# Side-chain swaps in a minibinder against PurS

How can a binder's β-sheet cover a patch that mixes nonpolar side chains with glutamine, lysine, histidine and exposed backbone? Burying hydrocarbon is generally favorable, but polar groups give up water at a cost. This is the problem posed by a helix and its neighboring loops on bacterial PurS, a subunit of phosphoribosylformylglycinamidine synthase.

Target sequence: MIVAVNVHLKKGVLDPQGKAVHHALETLGFKDVDGVRVGKQILLDINTDDKEKAIEIAKKAADELLANPVIENYEIEVK

Starting minibinder, 88 residues: QSVAERMKEKIEERGGTFELEPNGNFSGSVVRKDGSLVYVAASNYPPYALYFAMLLDPNGKMVSFRDFTVPESEKDRADEELKKIALQ

This is the structural model for those sequences.
Amino acid sequence: MIVAVNVHLKKGVLDPQGKAVHHALETLGFKDVDGVRVGKQILLDINTDDKEKAIEIAKKAADELLANPVIENYEIEVK
Amino acid sequence: QSVAERMKEKIEERGGTFELEPNGNFSGSVVRKDGSLVYVAASNYPPYALYFAMLLDPNGKMVSFRDFTVPESEKDRADEELKKIALQ
């Protein structure tokens, strides 16, 4: 079963990748784009048929390793 | 003079743009000697500092990028590394 962990910076953290990408987009003529935030999707291939169990495994992995709780939030999505 | 202030001076001297905030956040762009374009940014968010650099070829296509986070204690070294990337 594939479970996505979508990791992104907290709202109050300036995103340097987003800042650089936004600047590049402005230079390319994308003037209506007011901002860019960049995150990562981490796909976990979890060996179970139980959706609730897969979500619990993904949440534990995110809490212990995949997200830094000082600067990041995450959401879980079953694919 | 901080590493970021020297970086601003050098980038602007080469016709680039560079904004530096009092909290150490910065963003900028500059054309390298080979005609490639570099975008750089840093976010100072204690106890961490976050960094990004993006290299575009002369046609505007992304060639590579570097994305890394360091402890606040490493910020001067990381600023220096980004300056080196931008000013090649």
């Amino acid at each position: 079963m594939i479970v996505a962990v979508n990791v992104h910076l907290k709202k109050g953290v300036l995103d340097p990748q987003g800042k650089a990408v936004h600047h590049a987009l402005e230079t390319l003529g994308f003037k209506d784009v007011d901002g860019v935030r960049v995150g990562k999707q981490i796909l976990l291939d979890i060996n179970t048929d139980d959706k609730e169990k897969a979500i619990e495994i993904a949440k534990k992995a995110a809490d212990e390793l995949l997200a830094n709780p000082v600067i990041e939030n995450y959401e879980i999505e079953v694919k | 003079q901080s590493v970021a202030e020297r970086m601003k001076e050098k980038i602007e001297e080469r016709g680039g743009t560079f904004e530096l905030e009092p909290n150490g956040n910065f963003s900028g762009s500059v054309v390298r000697k080979d005609g490639s374009l570099v975008y750089v940014a840093a976010s100072n968010y204690p106890p961490y500092a976050l960094y990004f650099a993006m290299l575009l070829d002369p046609n505007g296509k992304m060639v590579s990028f570097r994305d890394f986070t360091v402890p606040e204690s490493e910020k001067d070294r990381a600023d220096e590394e980004l300056k080196k990337i931008a000013l090649q």

All structures and outcomes here are computed predictions, untested by experiment. Each variant is made from, and compared with, the best design so far, called the parent sequence.

## F52A

Does F52A make the binder stick better to the target? Yes, predicted binding improves greatly.

On binder strand 4, F52 lies against target P16, Q17 and A20; alanine keeps only P16 and Q17. Meanwhile, binder Y39 gains target A20, and binder F65 gains target Q17 and V21. Removing the ring probably lets the sheet settle against the helix. F52A is carried forward.

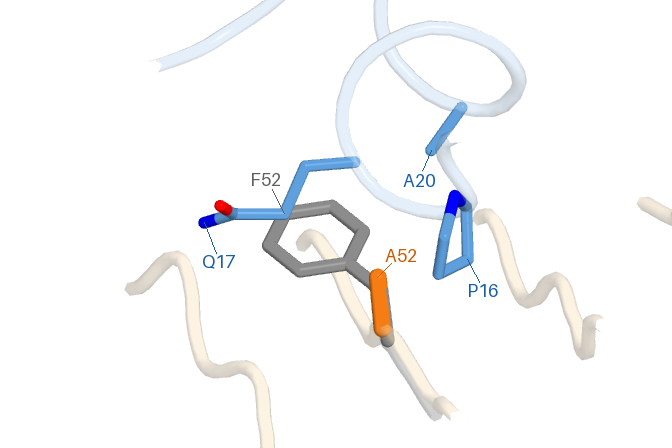
F52A beside target P16, Q17 and A20, with the old side chain gray, the new one orange and target residues blue. The close-ups each come from a single predicted structure, whose polar contacts are dashed; some don't hold up in repeat predictions, and the text doesn't count them.

## A52Y

Is A52Y expected to raise or lower affinity? It is expected to lower it sharply.

Binder A52 fits against target P16 and Q17, whereas with tyrosine the binder cannot be placed reliably. There seems to be little room for a ring, and A52 stays.

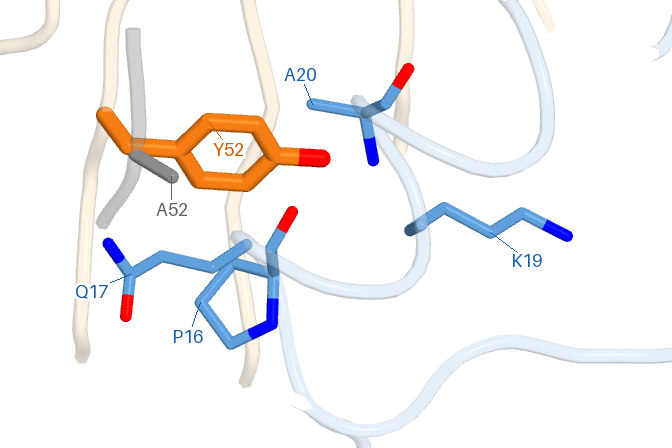
A52Y laid onto the parent's pose, with target P16, Q17, K19 and A20.

## A41T + L50V

Is binding worse or better with A41T + L50V? Much worse, the prediction says.

In the parent sequence, A41 on strand 3 meets target P16 and K19, while L50 on strand 4 meets target L9 and P16. Both swaps introduce branching next to the backbone, which may spoil the fit around the proline. No dependable complex emerges, and this variant alone cannot apportion the blame. Both are dropped.

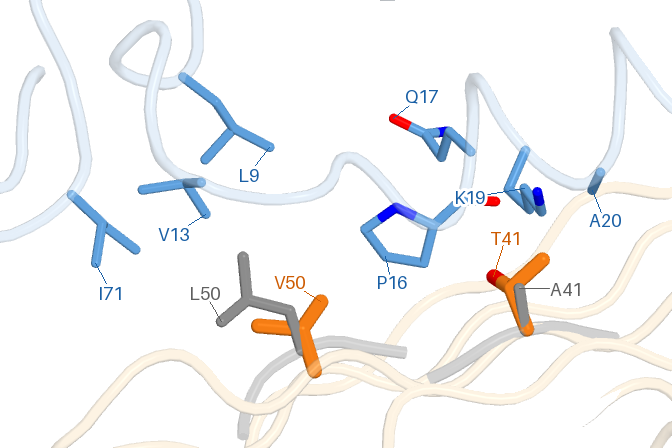
A41T + L50V laid onto the parent's pose, near target L9, P16, K19 and I71.

## A52L

Does A52L tighten binding? No, modelled binding is far weaker.

Binder A52's fit against target P16 and Q17 gives way to an uncertain placement. Leucine, phenylalanine and tyrosine all trail alanine, suggesting that the trouble is bulk, aromatic or otherwise. Alanine remains.

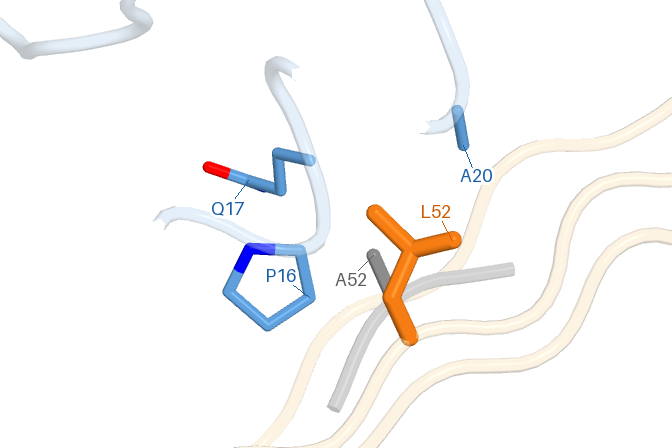
A52L beside target P16, Q17 and A20.

## Y39E + L50R

Should Y39E + L50R enhance or reduce affinity? A large reduction is expected.

Binder Y39, on strand 3, covers target A20, H23 and A24, and binder L50 touches target L9 and P16. The variant has no trustworthy bound arrangement. Burying charges on this mostly nonpolar surface is probably costly, though either swap could be responsible. Neither is kept.

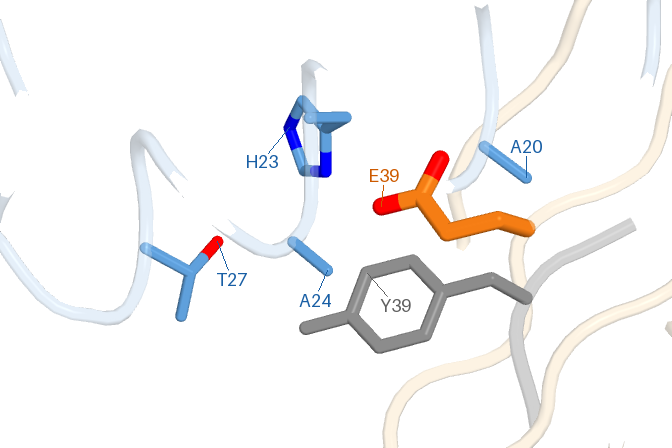
Y39E beside target A20, H23, A24 and T27.

## D67Y

Is binding better or worse with D67Y? It is predicted to be worse.

On binder strand 5, D67 hydrogen-bonds to target Q17. Tyrosine touches target P16 and Q17 but loses that bond. A short polar side chain seems the better partner for this glutamine, so the parent sequence stands.

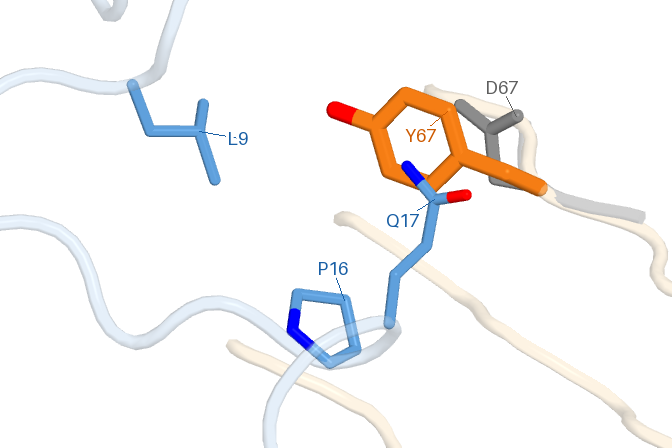
D67Y beside target L9, P16 and Q17.

## Y48K

Does Y48K help the binder hold on? No, computed binding falls steeply.

Binder Y48, on strand 4, rests on N68 and V70 in a target loop. With lysine, the binder's position becomes uncertain. A flexible, charged chain is probably a poor substitute for the broad ring, and Y48 is retained.

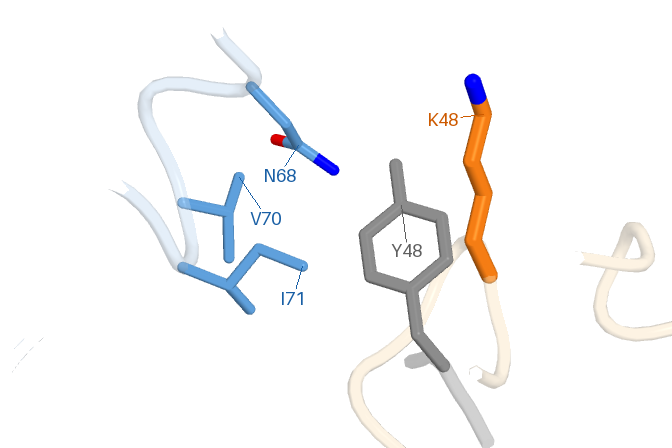
Y48K beside target N68, V70 and I71.

## S27V + F65S

Is S27V + F65S likely to strengthen or weaken affinity? It is expected to weaken it.

Binder S27, on strand 2, lies against target K19, which valine only grazes. On strand 5, serine trades F65's packing against target Q17 and V21 for a hydrogen bond to Q17. Binder S29 gains a hydrogen bond to target H23, but binder A41 and M54 lose target K19 and A20, respectively. The new bonds apparently fail to repay the lost packing. The swaps' effects cannot be separated, and both are discarded.

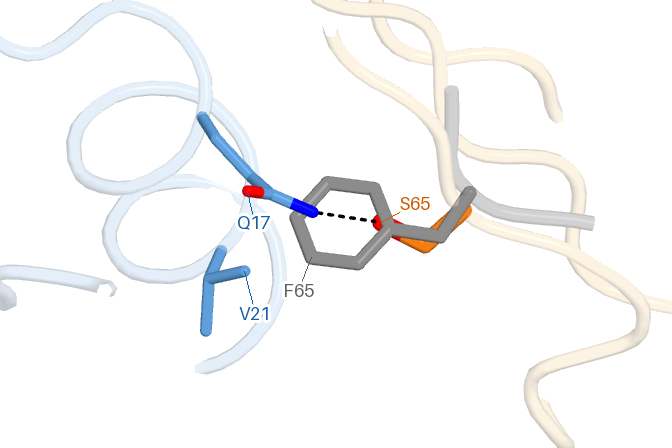
F65S beside target Q17 and V21.

## G28P + L50E

Does binding come out worse or better with G28P + L50E? Far worse, as modelled.

Binder G28, on strand 2, only brushes target H23, while binder L50 contacts target L9 and P16. The variant yields no convincing complex. Proline may disrupt the strand, glutamate may resist burial, or both. The parent sequence is unchanged.

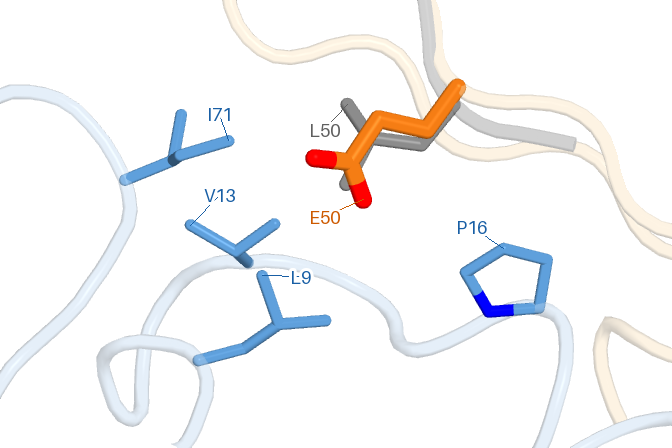
L50E laid onto the parent's pose, with target L9, V13, P16 and I71.

## Y39F + D67N

Does Y39F + D67N make the binder stick better? Yes, it improves predicted binding.

Without its hydroxyl, the ring at binder position 39 keeps target A20, H23 and A24 and adds packing against T27. Binder N67 still touches target Q17, though without aspartate's charge or hydrogen bond. Either swap may make burial cheaper, so neither takes sole credit. Both join the parent sequence.

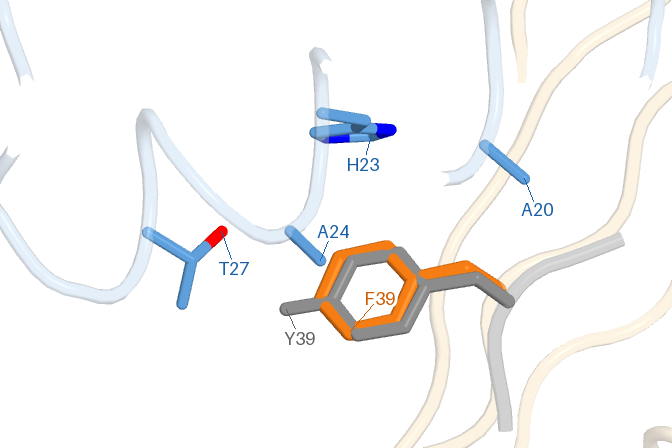
Y39F beside target A20, H23, A24 and T27.

## N25S + L56Y

Is N25S + L56Y expected to enhance or reduce affinity? It is expected to reduce it greatly.

Binder N25 on strand 2 and L56 on strand 4 make only glancing contact with target L14 and L28, respectively, yet the variant cannot be positioned with confidence. These slight contacts do not explain the loss. Neither swap is kept.

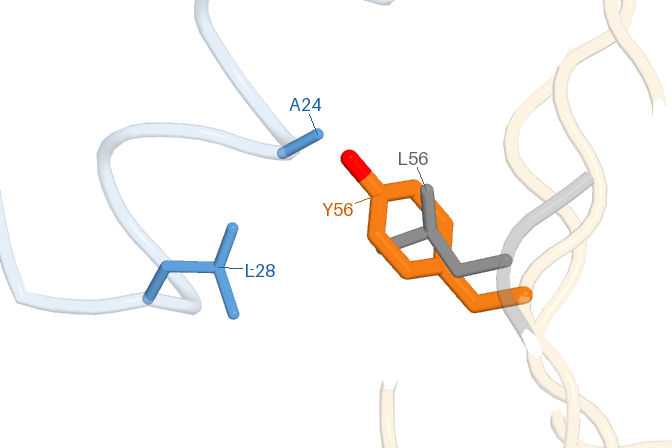
L56Y beside target A24 and L28.

## S43M

Is binding worse or better with S43M? It is computed to be much worse.

Binder S43, on strand 3, touches target L14 and P16 and hydrogen-bonds to the L14 backbone. Methionine keeps both contacts and reaches target K19, but loses the bond. It may crowd the loop and leave a backbone group without a partner. Serine stays.

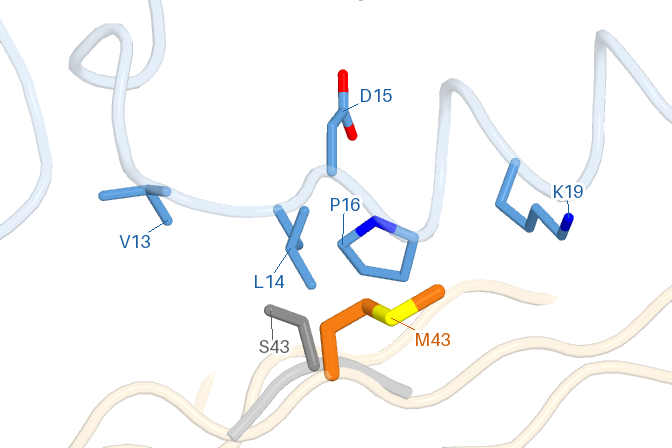
S43M beside target V13, L14, D15, P16 and K19.

## L50V

Does L50V alone improve the binder's grip? No, predicted binding is worse.

Binder L50 spans target L9, P16 and I71 in the current parent sequence, while valine reaches only P16. Nonpolar character apparently needs enough length to go with it, and leucine is retained.

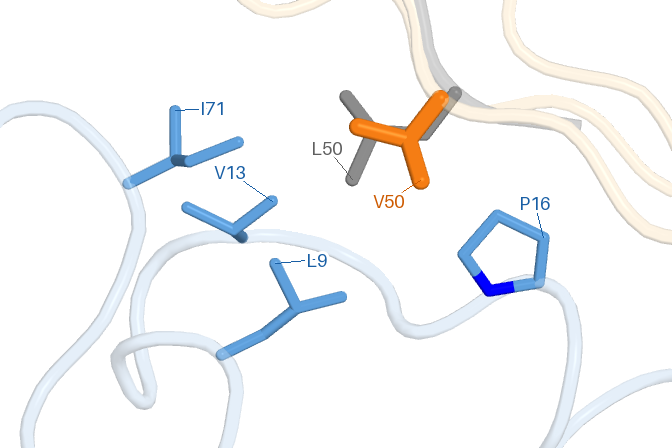
L50V beside target L9, V13, P16 and I71.

## F65I

Should F65I raise or lower affinity? It is expected to do neither appreciably.

Binder F65 contacts target Q17 and V21, and isoleucine keeps only Q17. The loss may matter little because binder M54 also covers target V21. With no clear gain, F65 stays.

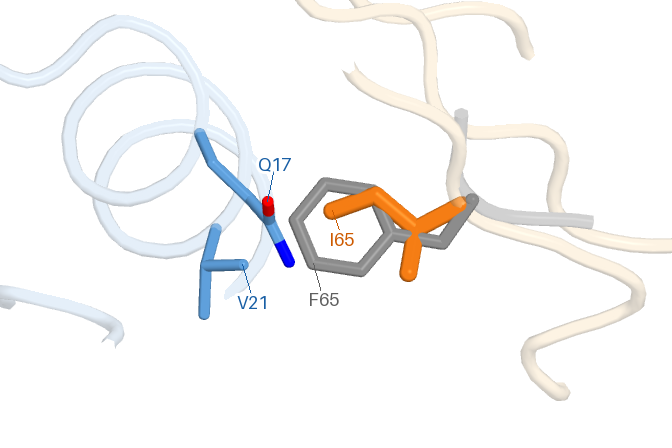
F65I beside target Q17 and V21.

## S43F + Y45F

Is binding better or worse with S43F + Y45F? Far worse, by prediction.

On binder strand 3, S43 bonds to the backbone of target L14, and Y45 lies against target V13 and I71. Both hydroxyls disappear, and no reliable binding mode remains. The S43M result makes bulk at position 43 a plausible cause, but Y45F is not tested alone. Both are dropped.

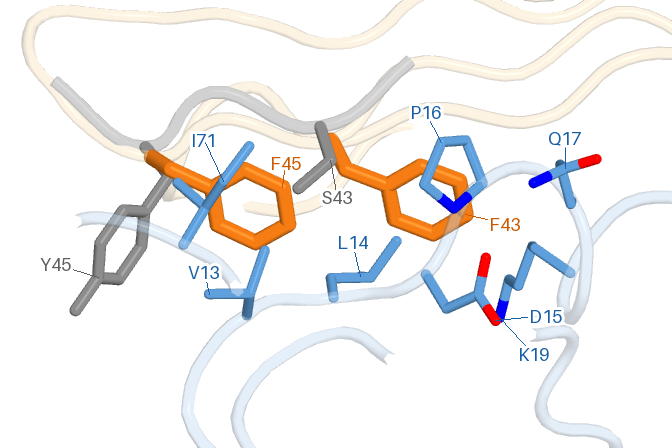
S43F + Y45F laid onto the parent's pose, near target V13, L14, P16 and I71.

## M54L

Does M54L make the binder hold more tightly? Yes, modelled binding improves.

On binder strand 4, M54 touches target V21, while leucine covers both A20 and V21. Binder F65 also gains target V38, and binder N67 forms a hydrogen bond to target Q17. The branched, less flexible leucine probably seats this part of the sheet better. M54L is carried forward.

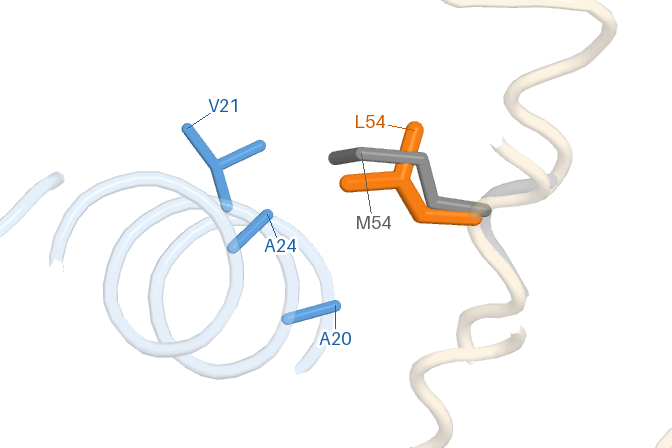
M54L beside target A20, V21 and A24.

## N67Q

Is N67Q expected to strengthen or weaken affinity? It is expected to weaken it.

Binder Q67 still touches target Q17 but lacks asparagine's hydrogen bond. The extra methylene probably carries the amide out of position, so N67 remains.

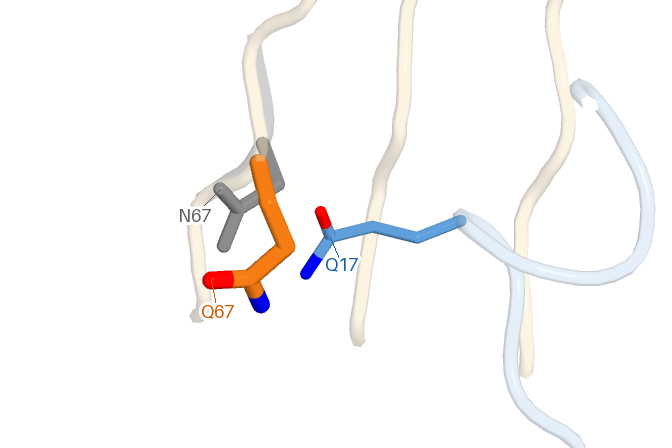
N67Q beside target Q17.

## A41T

Is binding worse or better with A41T alone? It is predicted to be much worse.

Like alanine, binder T41 contacts target P16 and K19. However, binder F39 loses target A20, and binder L50 loses target I71. The larger side chain seems to prop the surfaces apart, and alanine is kept.

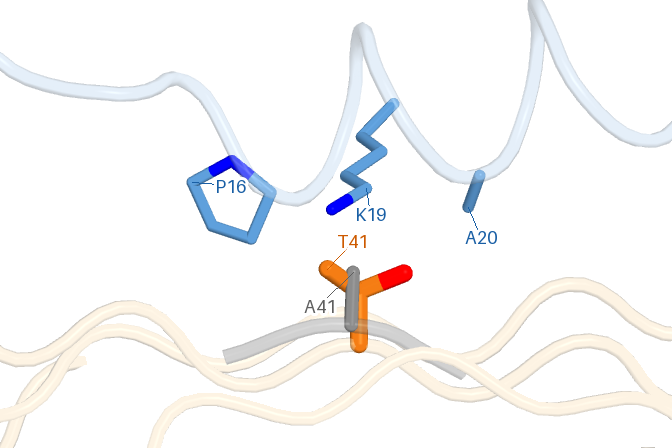
A41T beside target P16, K19 and A20.

## What this target wants from a binder

The best design overall carries Y39F + F52A + M54L + D67N. It has a confidently modelled interface and is predicted to bind far better than the start.

Final sequence: QSVAERMKEKIEERGGTFELEPNGNFSGSVVRKDGSLVFVAASNYPPYALYAALLLDPNGKMVSFRNFTVPESEKDRADEELKKIALQ

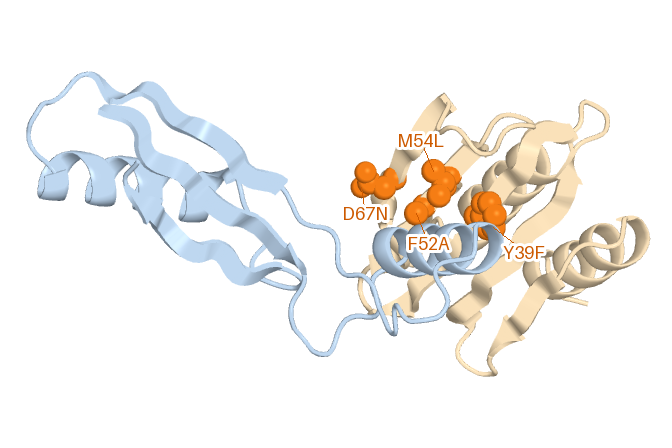
The whole final complex, with the target pale blue, the binder pale orange and side chains that differ from the start as orange spheres.

The predictions favor small side chains at the center of the interface. Binder A41 and A52 appear to leave room for target P16, while binder S43 hydrogen-bonds to the backbone of target L14.

Around that center, they favor larger nonpolar or aromatic groups. Binder F39 and L54 cover the target helix, binder L50 reaches target L9 and I71, and binder Y45 and Y48 rest on the target's loops. Binder position 65 accepts phenylalanine or isoleucine, and position 67 does best with a short polar partner for target Q17.

On the binder, the predictions argue against added bulk at positions 41, 43 and 52, a shorter side chain at 50, a longer one at 67, and lysine at 48. Charges at 39 and 50 and proline at 28 also look risky, although that evidence comes only from paired swaps.